Researcher: The target is non-specific lipid-transfer protein 1 from Arabidopsis thaliana: ALSCGSVNSNLAACIGYVLQGGVIPPACCSGVKNLNSIAKTTPDRQQACNCIQGAARALGSGLNAGRAAGIPKACGVNIPYKISTSTNCKTVR

The starting nanobody, numbered sequentially along its chain, is: QLQLVESGGGLVQAGGSMRLSCAASRNTYGSLVGWHRQAPGKQRELVAKIYREIELYADSVKGRFTISRDNTKNTVYLQMNSLKVEDTAVYYCAAYSFRESRMYWGQGTQVTVSS

Predicted starting complex, target first:
Amino acid sequence: ALSCGSVNSNLAACIGYVLQGGVIPPACCSGVKNLNSIAKTTPDRQQACNCIQGAARALGSGLNAGRAAGIPKACGVNIPYKISTSTNCKTVR
Amino acid sequence: QLQLVESGGGLVQAGGSMRLSCAASRNTYGSLVGWHRQAPGKQRELVAKIYREIELYADSVKGRFTISRDNTKNTVYLQMNSLKVEDTAVYYCAAYSFRESRMYWGQGTQVTVSS
């Protein structure tokens, strides 16, 4: 089962981008791709969603939601749901 | 467990400076560390936060306060310059551990700015 430690470790390099903008680090894209590859089941993807929402809440108003939502496309990863604190993770397939 | 202990608060005249310290019981480099404050009768508000080398500030303190860290001492600092009476509050250190998905709080330190 996915742990939030593992999810957050894969996404750690993205945090600077979602807070300050600029160029998405290659390590951020590598982490997103790796997370996508290891989140193989619906429960895994729902767990990743929960972990990401927890991290987003901790980052608070400094988080730019538009930048966060744009990361999958910019990194060439197809994720069929939006990353937001309002997403119902139970609806993630 | 992560423990956070604030120090450095006290009484200071308006226009003065003060530095707060938040000593952590272990390394917080991979954590989101911040300072919050709560004035009497008001809700607690974010003042500043630091993640690795990234610093973020509330609009009310930009240009006057600086957050910094010393990883060799596991300590995060808040340098407060050009202090105003409105800065009077209890200041709390907080850290969010991404690995543990947990928030930790210190006990708070009183800052009083007199006119």

Modeller: All structures and outcomes here are computed predictions, not measurements.

Researcher: What does Y51K/F98S/S101T do to the binder?

Modeller: It makes a far poorer predicted binder, with no reliable pose. Originally, Tyr51 in CDR2 rests on target Ile15. In CDR3, Phe98 lies against target Asn8, Ile15, Ala55 and Leu59, its backbone hydrogen-bonding to Asn8, while Ser101 grazes Cys4 and Asn8. Removing two rings from a largely hydrophobic patch is the likely cost.

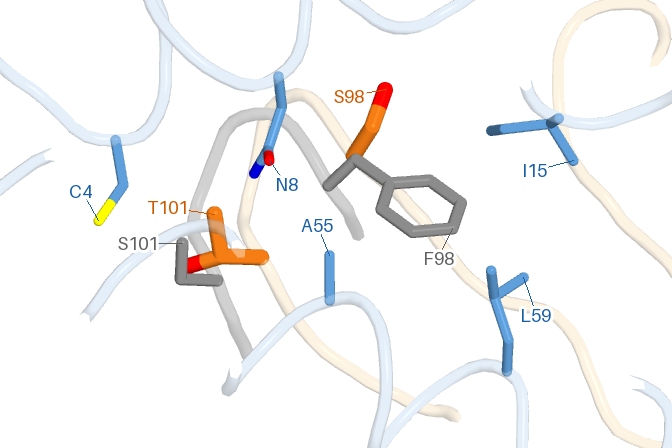
F98S/S101T near target Asn8, Ile15 and Leu59, with old side chains gray, new ones orange and target residues blue. These views use one predicted model apiece and draw its polar contacts as dashes; the discussion ignores those that don't recur across predictions.

Researcher: And I54R/R99S/S101N?

Modeller: This is also a far poorer predicted binder. Ile54 in CDR2 covers Gly16, Leu19 and Gln20 on a target helix, whereas arginine keeps only Gly16. Ser99 makes only glancing contacts, Asn101 settles against target Cys4, and Phe98 loses target Leu59. The lost hydrophobic packing probably outweighs the gain.

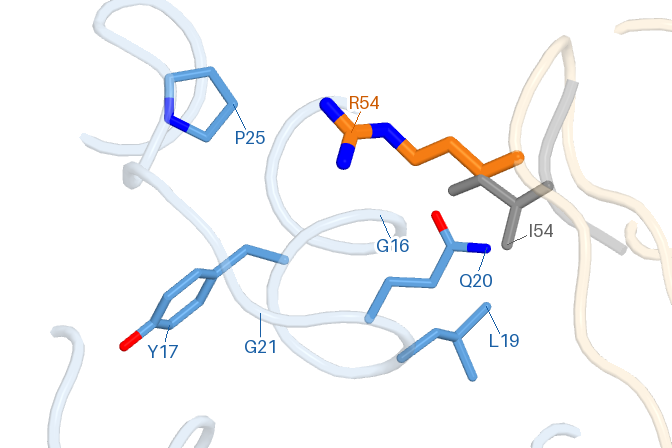
I54R with target Gly16, Leu19 and Gln20.

Researcher: What about S97D/R99D/S101D in CDR3?

Modeller: The mutant is a poorer predicted binder. Asp97 stays off the target, Asp99 hydrogen-bonds to the backbone of target Gly5, and Asp101 forms a salt bridge with target Arg57. However, Phe98 again loses target Leu59, and the new polar contacts may not repay that.

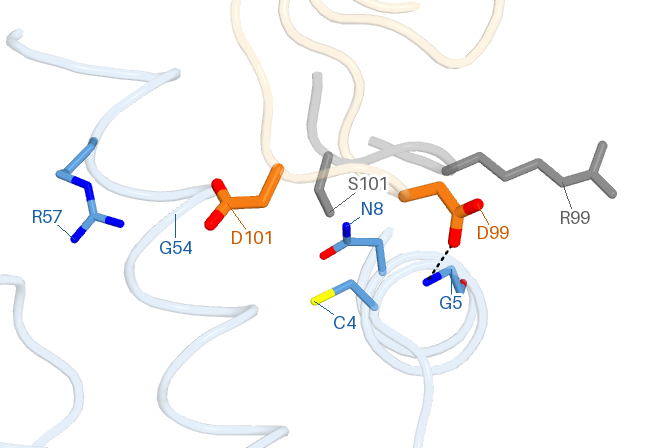
R99D/S101D with target Cys4, Gly5 and Arg57.

Researcher: How does L56D in CDR2 fare?

Modeller: It gives a poorer predicted binder. Leu56 lies against target Leu19, and aspartate trades that for a hydrogen bond to the backbone of target Gly62. One bond may be too little return for drawing a charge partly out of water.

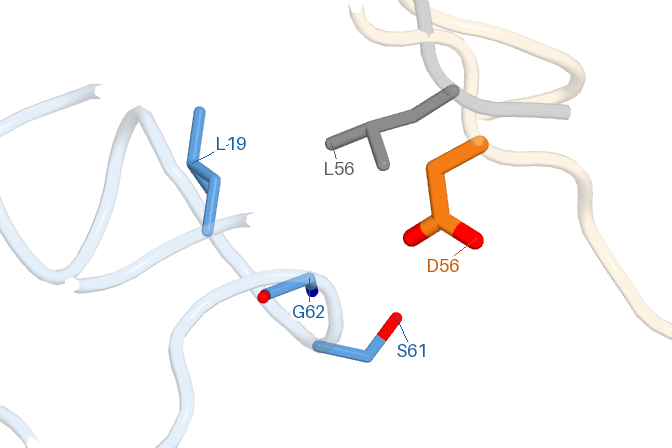
L56D with target Leu19, Ser61 and Gly62.

Researcher: And R52L, in the same loop?

Modeller: As a predicted binder it is about level, so the starting sequence remains the working design. Arg52 only brushes target Ala12, and leucine makes no lasting contact. Tyr51 gains target Leu19, without evident benefit.

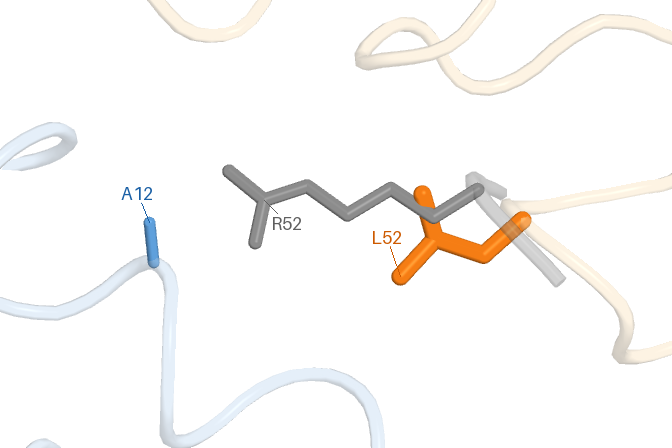
R52L with target Ala12.

Researcher: What happens with L56H/S101D/M103W?

Modeller: That is a better predicted binder and becomes the working design. Position 56 leaves target Leu19 for a target loop, where histidine lies against Ser61 and Gly62 and hydrogen-bonds to Ser61. A polar ring plausibly suits those small residues. In CDR3, Asp101 rests on target Cys4, and Trp103 reaches target Ala58, where methionine had no stable contact. No substitution can take sole credit.

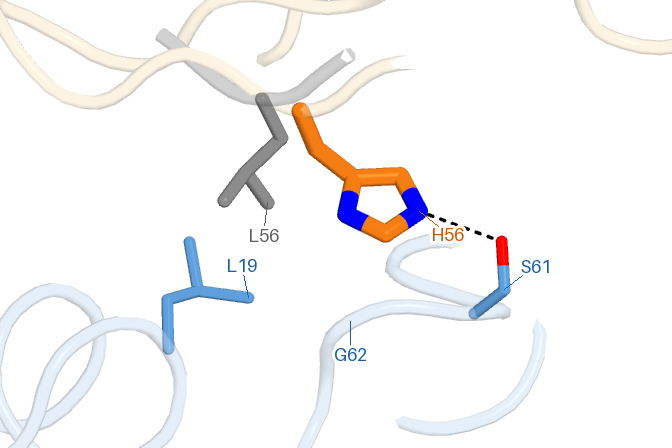
L56H with target Leu19, Ser61 and Gly62.

Researcher: What does Y51V/I54K/Y96M do from there?

Modeller: It yields a far poorer predicted binder that cannot be placed confidently. Tyr51 covered target Ile15, Ile54 covered target Gly16, Leu19 and Gln20, and Tyr96 in CDR3 met target Ala58. Losing two rings while adding a charge probably spoils the fit to this mostly nonpolar surface.

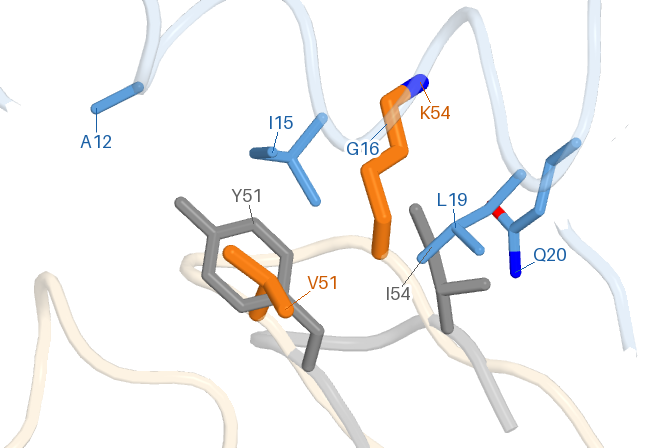
Y51V/I54K with target Ile15, Gly16, Leu19 and Gln20.

Researcher: And Y51F?

Modeller: The result is a poorer predicted binder. Phenylalanine still meets target Ile15, but His56 loses its hydrogen bond to target Ser61. Since only a hydroxyl is removed, that group may help position CDR2.

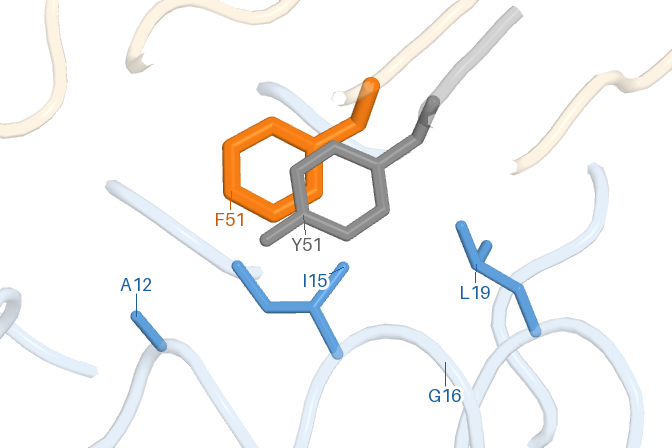
Y51F with target Ala12, Ile15 and Leu19.

Researcher: What about R52K?

Modeller: It makes a better predicted binder and is carried forward. Neither arginine nor lysine holds a target contact here, though neighbouring Tyr51 gains target Leu19. R52L produced that same contact without improvement, so the contacts alone do not explain this.

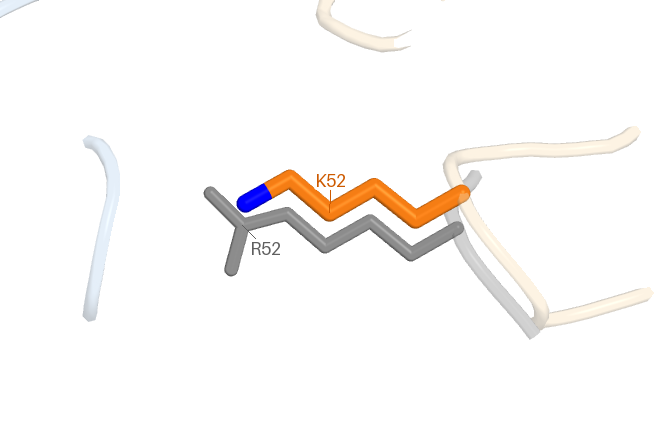
R52K, with no target residue close enough to draw.

Researcher: How does Y96F/S97D/R99I in CDR3 fare?

Modeller: This mutant is a better predicted binder, and all three substitutions join the working design. Phe96 keeps tyrosine's contact with target Ala58, and position 97 remains off the target. Ile99 sits against target Ser9, where arginine only skimmed Gly5 and Ser9. That closer packing may help, but its effect is not isolated.

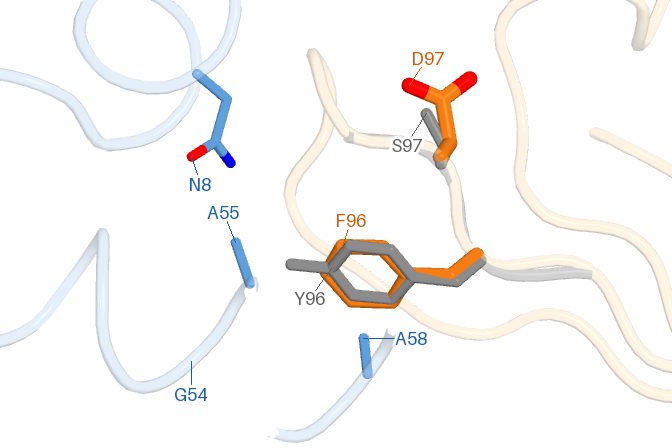
Y96F/S97D with target Asn8, Ala55 and Ala58.

Researcher: And H56L/I99D/D101S?

Modeller: A poorer predicted binder results. Leu56 keeps target Gly62 but loses Ser61. Asp99 exchanges packing on target Ser9 for a backbone-to-backbone hydrogen bond with Gly5, while Ser101 still meets target Cys4. Elsewhere in the binder, Lys49 loses its bond to the target's Ser61 backbone, and Ile54 loses target Gly16, suggesting a looser CDR2.

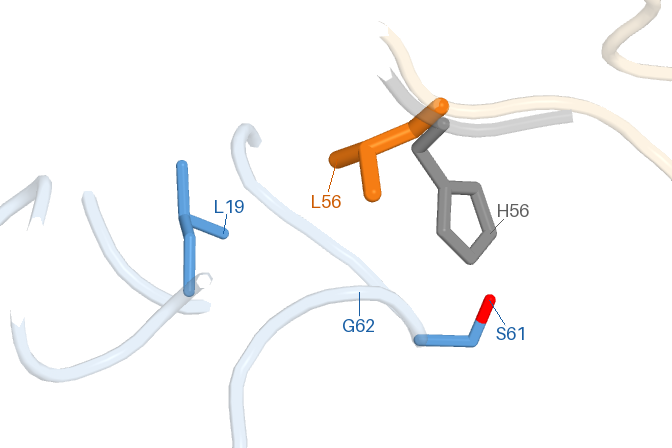
H56L with target Leu19, Ser61 and Gly62.

Researcher: What does K49R/I54V/I99F do?

Modeller: It produces a far poorer predicted binder. Lys49 in CDR2 hydrogen-bonds to the backbones of target Leu59 and Ser61; arginine keeps only the Leu59 bond and leans on Leu19. The shorter Val54 loses target Gly16, and His56 no longer nestles against target Ser61. Phe99 retains target Ser9, and Leu32 in CDR1 gains target Ala58. I infer that CDR2 is sensitive to side-chain size.

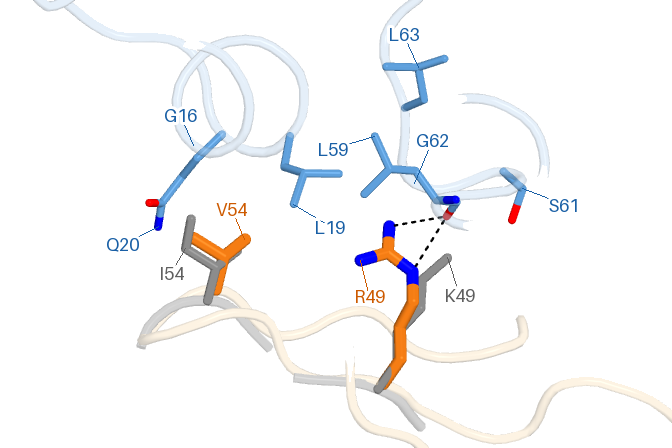
K49R/I54V with target Gly16, Leu19, Leu59 and Ser61.

Researcher: What about H56L/D101S/W103E?

Modeller: That mutant is a far poorer predicted binder. Leu56 and Lys49 both let go of target Ser61, although Ser101 keeps target Cys4. Glu103 loses tryptophan's contact with target Ala58, which binder Leu32 now touches. The drop exceeds that of H56L/I99D/D101S, hinting that tryptophan suits this nonpolar spot, though the two mutants also differ at 99.

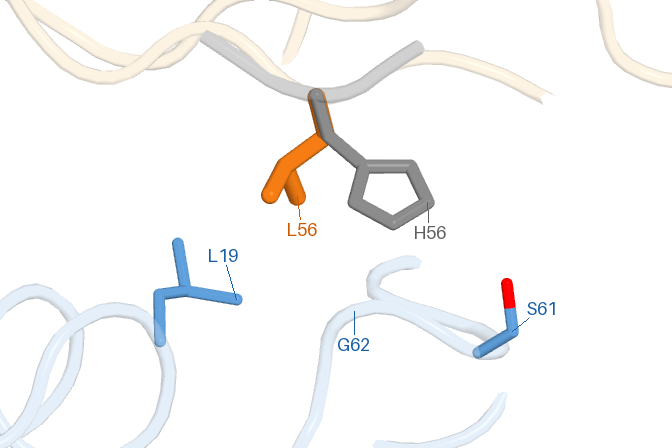
H56L with target Leu19, Ser61 and Gly62.

Researcher: And E55P/H56Y/I99L?

Modeller: It is a comparable predicted binder, and the working design stays. Neither residue at 55 in CDR2 engages the target. Tyr56 covers target Ser61 and Gly62 without histidine's hydrogen bond, and Leu99 keeps target Ser9. A ring against that loop may matter more than the bond.

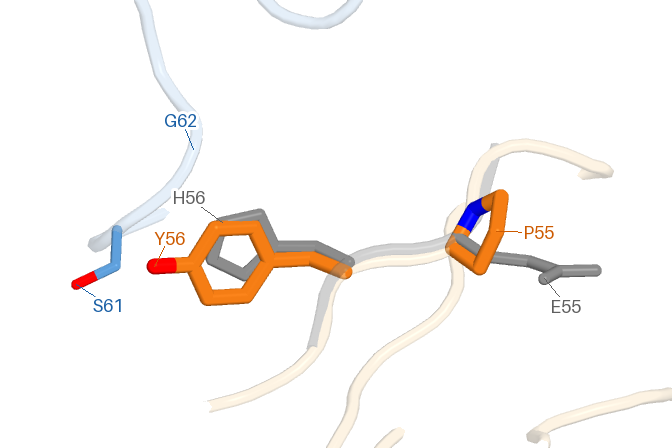
E55P/H56Y with target Ser61 and Gly62.

Researcher: How does F96V fare?

Modeller: This single substitution gives a far poorer predicted binder, with no dependable pose. Phe96 rests on target Ala58. Valine is hydrophobic too, but probably too short to fill that space or support CDR3 as a ring does.

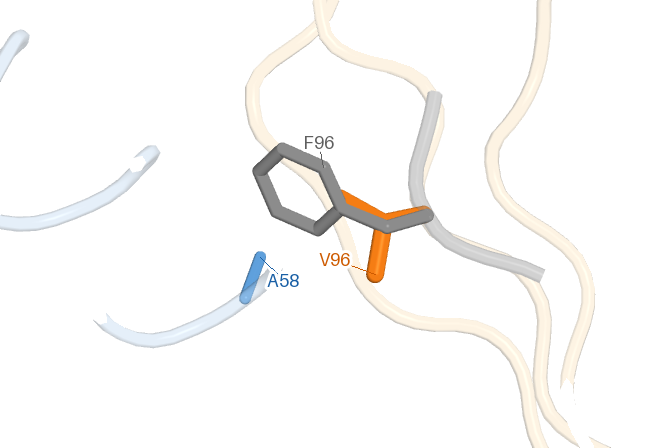
F96V with target Ala58.

Researcher: What happens with Y51K/I54R/F98Y?

Modeller: It is a far poorer predicted binder, and its placement is uncertain. Tyr51 and Ile54 covered target Ile15 and Leu19, unlikely partners for positive charges. Tyr98 adds a hydroxyl where phenylalanine met target Ile15, Ala55 and Leu59, but its share of the loss is unknown.

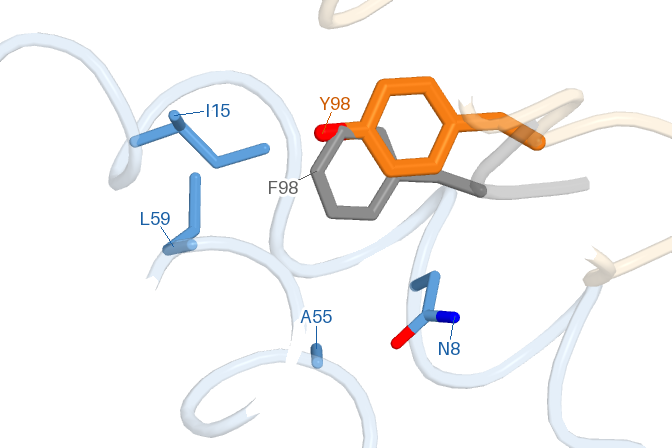
F98Y, with the mutant laid onto the earlier design's pose, near target Asn8, Ile15, Ala55 and Leu59.

Researcher: And G30N/H56Y/I99L?

Modeller: This one is a poorer predicted binder. Position 30 in CDR1 has no persistent target contact either way, Tyr56 covers target Ser61 and Gly62, and Leu99 meets target Ser9. H56Y/I99L was tolerated alongside E55P, so gaining Asn30 or lacking Pro55 may alter loop shape. The contacts do not settle it.

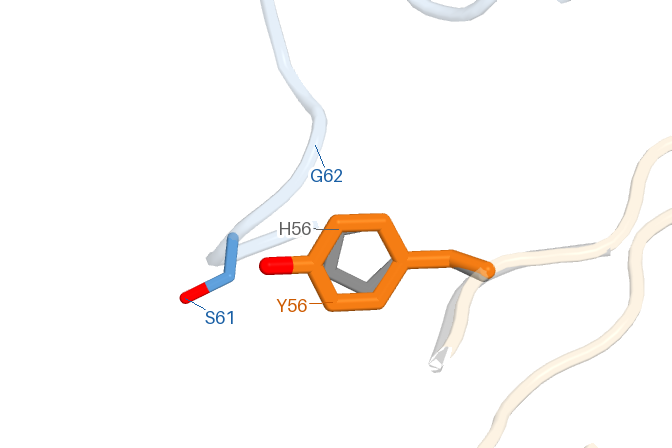
H56Y with target Ser61 and Gly62.

Researcher: What about L32I/H56Y/F96Q?

Modeller: It makes a far poorer predicted binder, lacking a trustworthy pose. Leu32 lay against target Leu59, His56 against target Ser61 and Gly62, and Phe96 against target Ala58. Given F96V, losing the ring at 96 is the leading suspect, though altered branching at 32 could contribute.

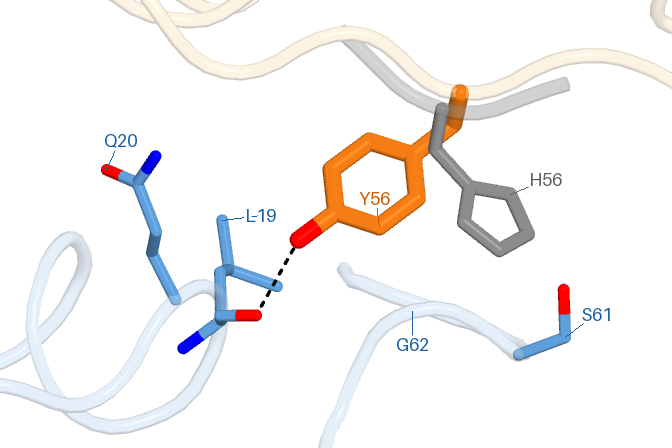
H56Y with target Leu19, Gln20, Ser61 and Gly62.

Researcher: Which design comes out best overall?

Modeller: The working design carrying R52K/L56H/Y96F/S97D/R99I/S101D/M103W is a far better predicted binder than the start, with a confidently modelled interface. Its sequence is: QLQLVESGGGLVQAGGSMRLSCAASRNTYGSLVGWHRQAPGKQRELVAKIYKEIEHYADSVKGRFTISRDNTKNTVYLQMNSLKVEDTAVYYCAAFDFIEDRWYWGQGTQVTVSS

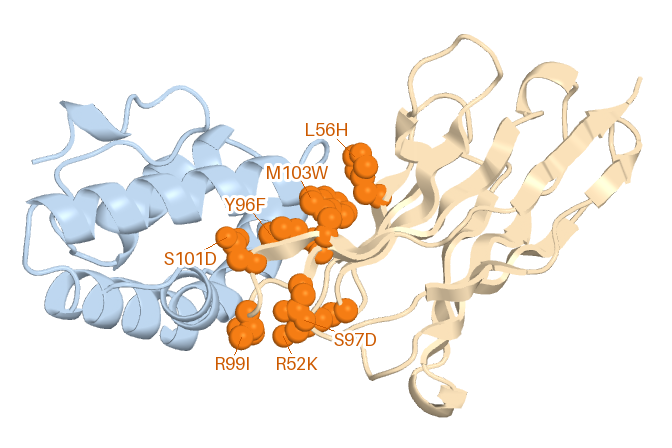
The whole final complex, with the target pale blue, the binder pale orange and side chains that differ from the start as orange spheres.

Researcher: What does this target want from a binder?

Modeller: The predictions favor aromatic and aliphatic cover for its helices. Binder Tyr51, hydroxyl included, and Ile54 cover target Ile15, Gly16, Leu19 and Gln20. Phe98 spans target Asn8, Ile15, Ala55 and Leu59, with binder Leu32 also on Leu59. An aromatic ring at 96 joins Trp103 on target Ala58.

At the target's loop, they favor polar partners: Lys49 bonding to the backbones of target Leu59 and Ser61, and histidine, or perhaps tyrosine, at 56. The best design also has Ile99 on target Ser9 and Asp101 on target Cys4, neither tested alone, and Lys52, whose benefit seems indirect.

They disfavor aspartate at 56, non-aromatic residues at 96, and combinations that put positive charges at 51 or 54 or remove the ring at 98. New hydrogen bonds or salt bridges appear to be a poor trade when hydrophobic packing is lost without other packing to make up for it.